Engineer: A lone tryptophan marks the binding site on our target, purine nucleoside phosphorylase from Actinomycetes. The target sequence is: MDGIYTTEPGLALNVLVADCAPVLLADPVARVVGVAHSGRPGTQLGVVLALVEAMATRGAEPYQMVALIGPAACGLCYEVPAEMREDVARTVPEAWSTTRQGTPAVDIRAAIEAQLKKANVTDIRHDDRCTIETPDLYSYRRDARTGRFGGFIWME

The starting design, a 91-residue minibinder, is: MSFVDAYRRRYRERFGRDPLDDPSLPSLSIDGIRGPKLRVRIAVAVSSGDEPDPDDPAYRADVARVLAFFRDVVRDAGLAFSADDPLAERV

Folding the sequences together gives this model.
């Protein structure tokens, strides 16, 4: 599982991604922050759900939390084999998608949002840019050579 | 120095250009009702090399170089970094 959390002020949490979704979580009242790296496998395993539960052990309340889902490969671009789509959607039905060309795809952003809603996180914010379609963002699916970008969260 | 200012300075030092021509940094700034402001930043770094095999030792070395870059940025911003701090808890 690729999630970390803290109650320590002045500690920057980090996740590095390309195409996978960086998910940032905060409860500013309980003063708990977390980040998760949620690609197709992590989304199917529920890393975001596990992170919400872990933050709750430190006093976070889902209704007080704010989530930010950063740029990722979108459901109209993230083509996968049909069997893989079926496998993911069996666990997270909202992941079922189809590319612009009509081929099987997975929508990890929609899946993560559904998981957060199921966990009663109501303030869910998006940077909904698709890494594949946005030339200024790094994408392994699009480019053979690419960099990474990071999500950072901390409390003052 | 702000996180964004530290990032831009270190980025220019390493790559010879300003990151403002690359993906913008979405940000979320939340004032705590009973506490100090919460800061959320997404920043972009460029990997130094060709990439793809996550199990390749060369790939892991490249990730370490990216983390070292961000470690400098985080330090310049007056923050501790989760990769270096045992108080960051894992899930």
């Amino acid at each position: 599982m690729d999630g970390i959390y803290t109650t320590e002020p002045g500690l920057a949490l980090n996740v590095l991604v390309a195409d996978c979704a960086p998910v940032l979580l905060a409860d500013p009242v309980a003063r708990v922050v977390g980040v998760a790296h949620s690609g197709r496998p992590g989304t199917q395993l529920g890393v975001v759900l596990a992170l919400v539960e872990a933050m709750a052990t430190r006093g976070a309340e889902p209704y007080q939390m704010v989530a930010l889902i950063g740029p990722a490969a979108c459901g109209l671009c993230y083509e996968v084999p049909a069997e893989m789509r079926e496998d993911v959607a069996r666990t997270v039905p909202e992941a079922w998608s189809t590319t612009r060309q009509g081929t099987p795809a997975v929508d990890i952003r929609a899946a993560i949002e559904a998981q957060l809603k199921k966990a009663n996180v109501t303030d869910i914010r998006h940077d909904d840019r698709c890494t594949i379609e946005t030339p200024d963002l790094y994408s392994y699916r699009r480019d053979a050579r690419t960099g990474r970008f990071g999500g950072f969260i901390w409390m003052e | 120095m702000s996180f964004v200012d530290a990032y831009r300075r270190r980025y220019r030092e390493r790559f010879g250009r300003d990151p403002l021509d690359d993906p913008s940094l979405p940000s979320l700034s939340i004032d705590g009702i009973r506490g100090p402001k919460l800061r959320v930043r997404i920043a972009v770094a460029v990997s130094s090399g060709d990439e793809p095999d996550p199990d390749d030792p060369a790939y892991r070395a490249d990730v370490a170089r990216v983390l070292a870059f961000f470690r400098d940025v985080v330090r310049d911003a007056g923050l501790a970094f989760s990769a270096d701090d045992p108080l960051a808890e894992r899930v």

How does it meet that tryptophan?

Analyst: Binder F3, R39, R41 and L79 all rest against the tryptophan, target W154. The binder's second strand pairs with the target strand carrying it, the second helix covers target A12, L16 and F152, and the tail follows the target's N-terminus. These structures are modeled, so every binding effect is a prediction rather than a measurement.

Engineer: Take that design as the parent sequence, replaced whenever a variant does better. Does F3M/I30H disrupt the binder's association with the target?

Analyst: Yes, predicted association is disrupted. In the first helix, methionine keeps phenylalanine's contacts with target F152 and W154. In the first strand, isoleucine lies against target P28 and V66, whereas histidine meets target R125. Losing either the aromatic ring or the nonpolar strand contact could be responsible.

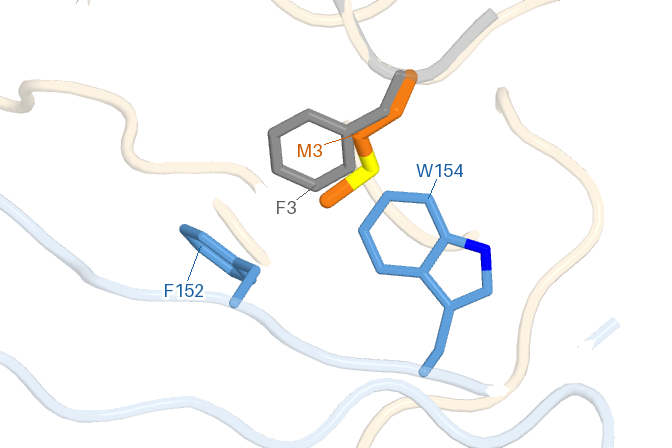
F3M beside target F152 and W154, with the old side chain gray, the new one orange and target residues blue. In every panel, a dashed line is a polar contact in that particular model; the text goes by what most predictions agree on, which may be fewer bonds.

Engineer: Tell me whether the S24Y/V74L variant gains or loses affinity.

Analyst: Neither; predicted affinity is about unchanged, so the parent sequence stays. At binder loop position 24, tyrosine trades serine's hydrogen bonds to target R129 for packing against it. In the second helix, leucine touches target A12 and F152 just as valine does. Together, the larger side chains seem to add little.

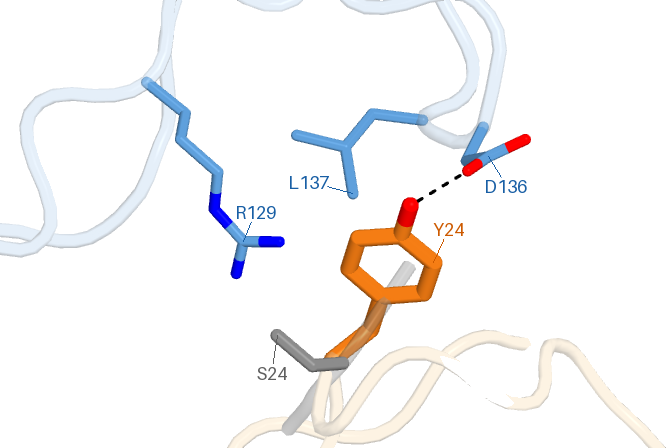
S24Y with target R129, D136 and L137.

Engineer: Does L79Y sacrifice binding strength?

Analyst: Yes, modeled strength is sacrificed. This loop leucine nestles against target G10, A12 and W154. Tyrosine adds a hydrogen bond to W154 but loses A12, suggesting that a snug nonpolar fit matters more here than an extra polar bond.

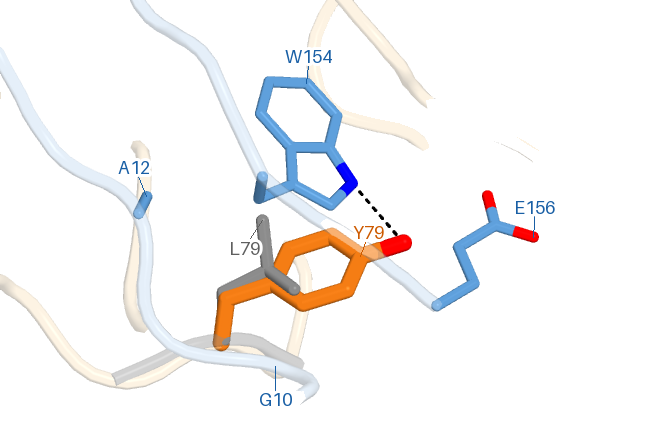
L79Y with target G10, A12, W154 and E156.

Engineer: What's L38M/E51M likely to do to binding?

Analyst: Likely nothing much, and neither mutation is kept. The pose shifts, and binder residue 38, in the second strand, moves from target A26 to P28, R31 and M155. Binder loop residue 51 lets go of target Y140. The gains and losses may cancel.

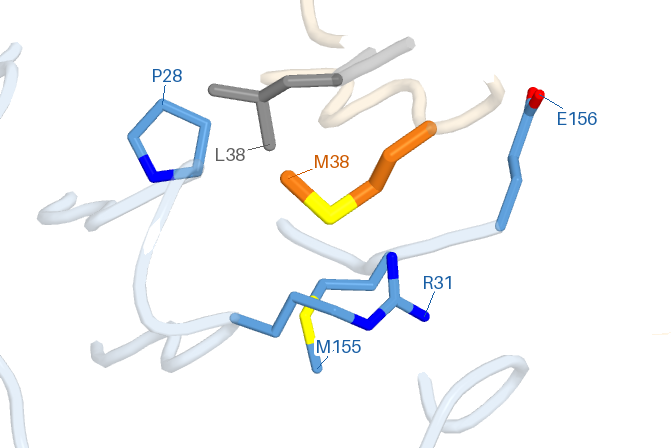
L38M with target P28, R31, M155 and E156, the old binder overlaid on the new pose.

Engineer: Does D22L/L87D disrupt association?

Analyst: No, association is predicted to improve, and this becomes the parent sequence. Both mutations lie in loops. Binder D22 grazes target D136 and binder L87 leans on target E8, while neither replacement holds a steady contact. Binder D85 also leaves target L11. Removing an acid near D136 might ease repulsion, but the contacts don't clearly explain the gain.

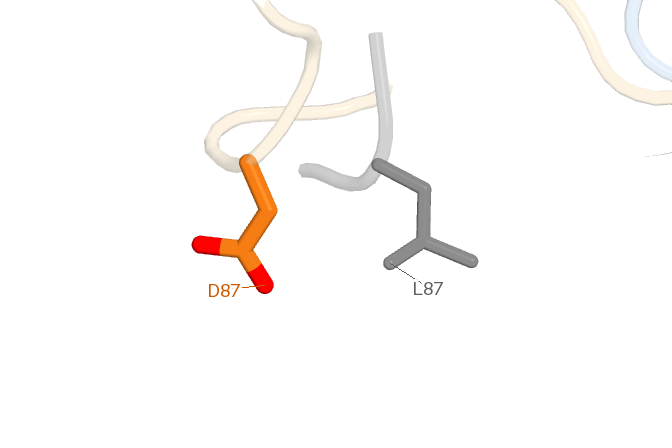
L87D, with the old binder overlaid on the new pose and no target residue near enough to draw.

Engineer: Tell me whether R34S/I42Y gains or loses affinity.

Analyst: Neither; computed affinity is essentially unchanged, and the pair is dropped. Serine in the second strand loses arginine's faint contact with target P28. In the following loop, isoleucine only brushes target F149, whereas tyrosine reaches target P22, L68, G70, P71 and G151. That broader packing brings no evident net benefit.

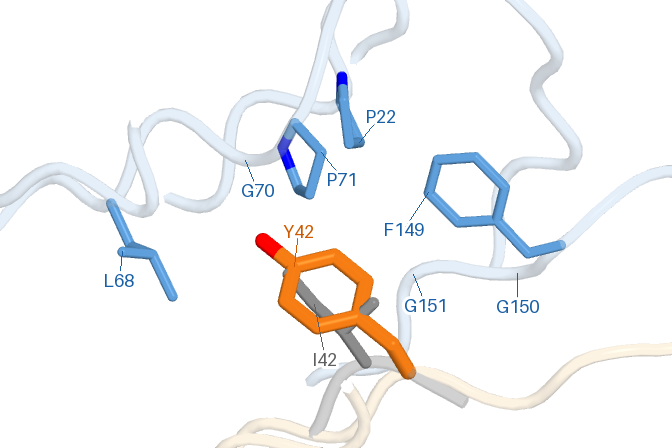
I42Y with target P22, L68, G70, P71, F149, G150 and G151.

Engineer: Does P36H/F81W sacrifice binding strength?

Analyst: Yes, predicted strength falls. Histidine replaces an unengaged strand proline, touching target P28 and V29 and hydrogen bonding to P28's backbone. The loop tryptophan keeps phenylalanine's contact with target N14, adds a hydrogen bond there and reaches target A12. However, binder L67 and V74 lose target L16 and A12 respectively, and binder S82 loses its bond to N14. The new contacts may displace more useful ones.

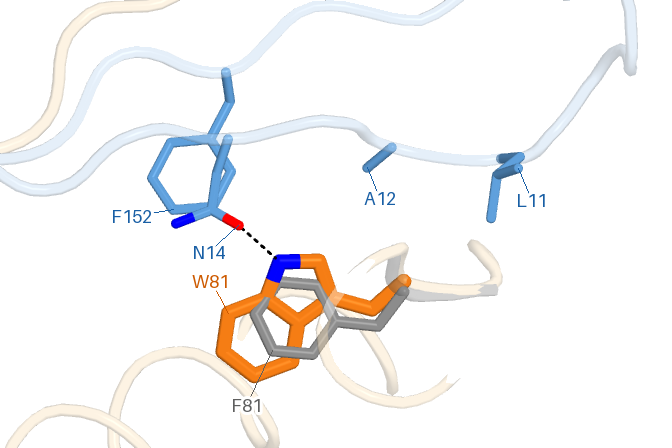
F81W with target L11, A12, N14 and F152.

Engineer: What's L79R likely to do to binding?

Analyst: Likely diminish it greatly. No reliable bound arrangement emerges, so the new contacts are unknown. Leucine's niche among target G10, A12 and W154 probably accommodates a long, charged side chain poorly.

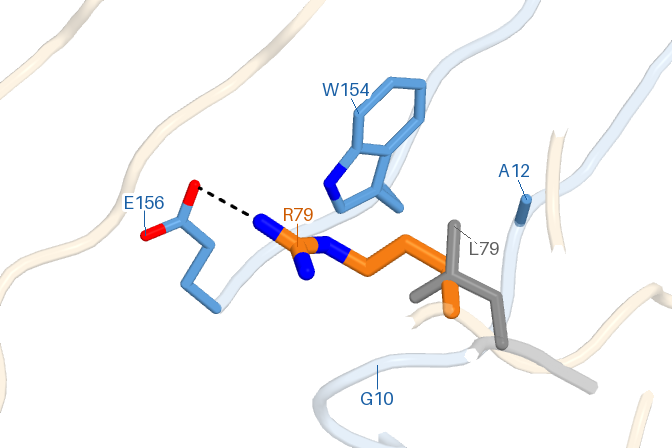
L79R with target G10, A12, W154 and E156.

Engineer: Does R39P disrupt association?

Analyst: No, modeled association is about the same, and the parent sequence stands. This second-strand arginine lies against target W154. In a shifted pose, proline instead touches target E156 and forms a backbone hydrogen bond with it. Proline can accept such a bond but cannot donate one, so the strand apparently adapts by repositioning.

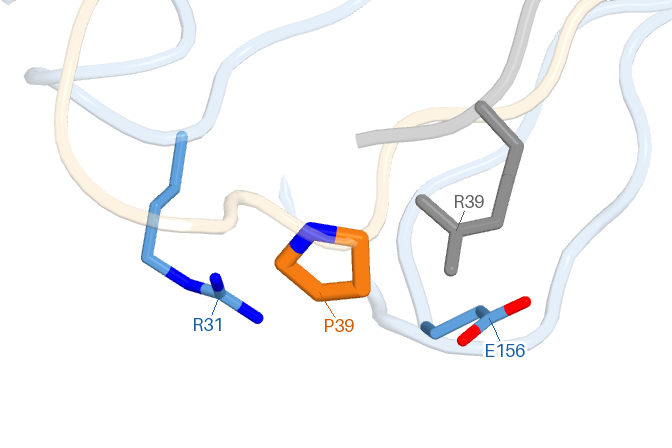
R39P with target R31 and E156, the old binder overlaid on the new pose.

Engineer: Tell me whether the F3Y variant gains or loses affinity.

Analyst: It loses predicted affinity. Both rings sit against target F152 and W154, so the contacts alone don't explain it. Tyrosine's hydroxyl may be costly to bury without a partner.

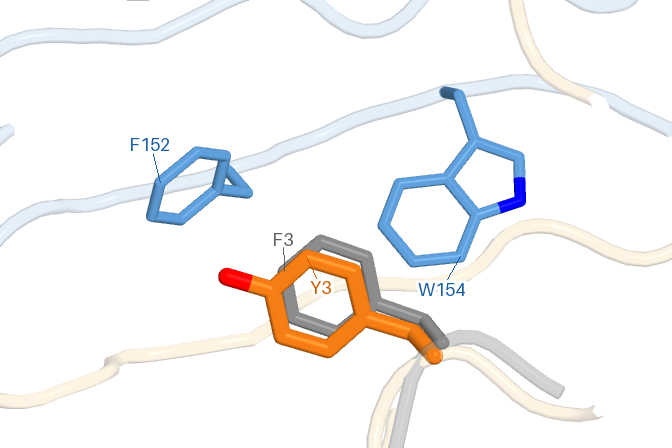
F3Y with target F152 and W154.

Engineer: Does L67P sacrifice binding strength?

Analyst: Yes, strength is expected to drop. Proline still touches target L16, as leucine does, but the pose moves: binder V66 loses L16, and binder S82 loses a hydrogen bond to target A12. Proline probably distorts the second helix, unsettling its neighbors.

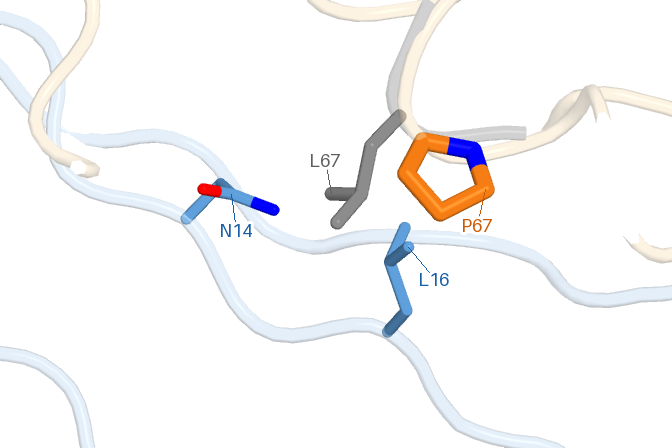
L67P with target N14 and L16.

Engineer: What's V46S likely to do to binding?

Analyst: Likely enhance it, and the mutation joins the parent sequence. This loop valine only skims target R148, while serine settles against target Y140. The pose changes too, with binder D31 engaging target P28 and R31, and binder G32 pairing with the backbone of target E156. The smaller, polar residue may help by permitting that rearrangement.

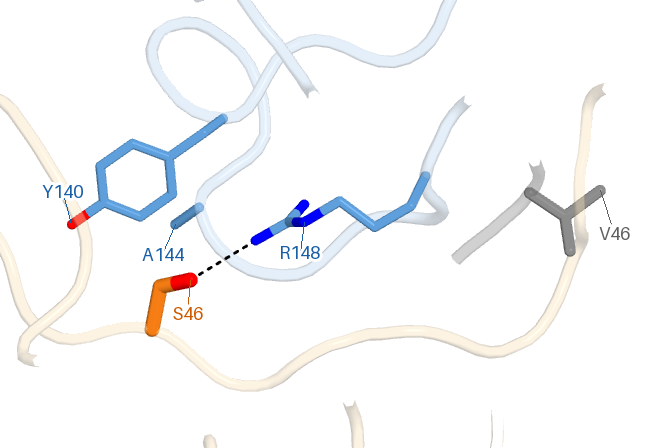
V46S with target Y140, A144 and R148, the old binder overlaid on the new pose.

Engineer: Does E51S/V66W disrupt association?

Analyst: Yes, computed association is disrupted. Binder residue 51 exchanges packing against target P41 for a backbone hydrogen bond with target T146. In the second helix, tryptophan loses valine's contact with target L16 and finds no stable substitute. The pose shifts, and the contacts of binder D31 and G32 disappear. Excess bulk is a plausible cause, though neither mutation is tested alone.

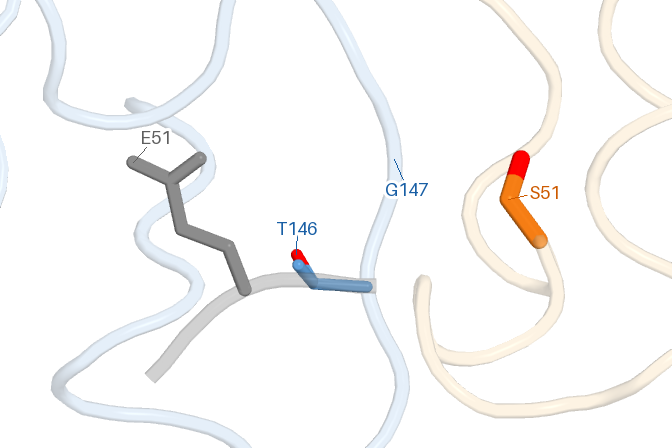
E51S with target T146 and G147, the old binder overlaid on the new pose.

Engineer: Tell me whether S27A/K37I gains or loses affinity.

Analyst: It gains a great deal of predicted affinity and becomes the parent sequence. In the first strand, alanine lightly touches target L68, where serine has no lasting contact. In the second, lysine by now lies against target P22 and P71, and isoleucine meets target F149 instead. Replacing a charge with a strand-favoring hydrophobe should suit this nonpolar surface, but the credit belongs to the pair.

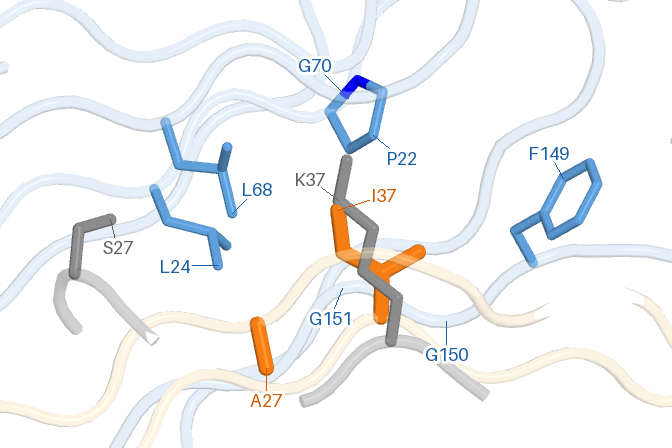
K37I and S27A with target P22, L24, L68, G70, F149, G150 and G151.

Engineer: Does F3R/L28K sacrifice binding strength?

Analyst: Yes, predicted strength falls sharply, with no trustworthy pose to inspect. In the parent sequence, binder F3 covers target F152 and W154, and binder L28, in the first strand, covers target L68. Charging both positions probably spoils that hydrophobic packing.

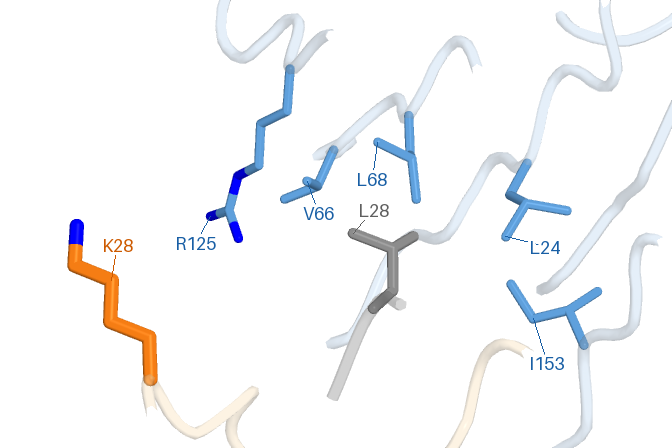
L28K with target L24, V66, L68, R125 and I153, the variant overlaid on the earlier design's pose.

Engineer: Which design comes out best overall?

Analyst: The one carrying D22L/S27A/K37I/V46S/L87D. It is predicted to bind far better than the start, with a confidently modeled interface. Its sequence is: MSFVDAYRRRYRERFGRDPLDLPSLPALSIDGIRGPILRVRIAVASSSGDEPDPDDPAYRADVARVLAFFRDVVRDAGLAFSADDPDAERV

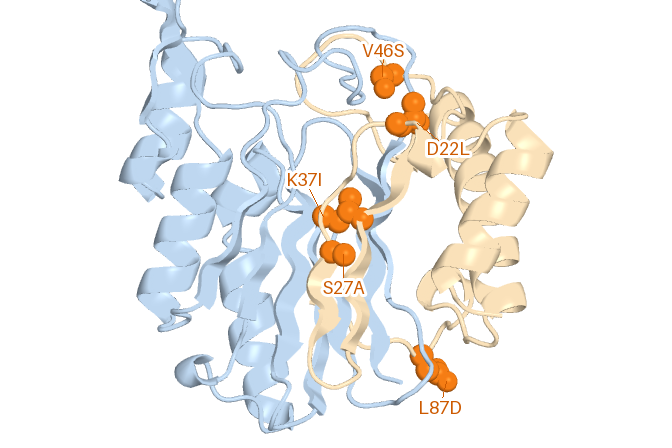
The final complex, with the target pale blue, the binder pale orange and side chains that differ from the start as orange spheres.

Engineer: What does this target want from a binder?

Analyst: The predictions favor nonpolar packing around paired backbones. The binder's second strand pairs along target R148 to W154, with binder I37 against target F149 and binder A27 in the first strand. Binder A80, S82, E89 and V91 add backbone bonds near the target's N-terminus.

For side chains, they favor phenylalanine at binder position 3 and leucine at 79 around target W154, and aliphatic residues at binder 28 and 30 against target L68 and V66. Binder V66 and L67 suit target L16, and a small serine at binder 46 suits target Y140.

They argue against charges on the hydrophobic patches, tyrosine at binder 3 or 79, and proline at binder 67. Extra bulk also deserves caution, since more contacts alone do not ensure stronger predicted binding.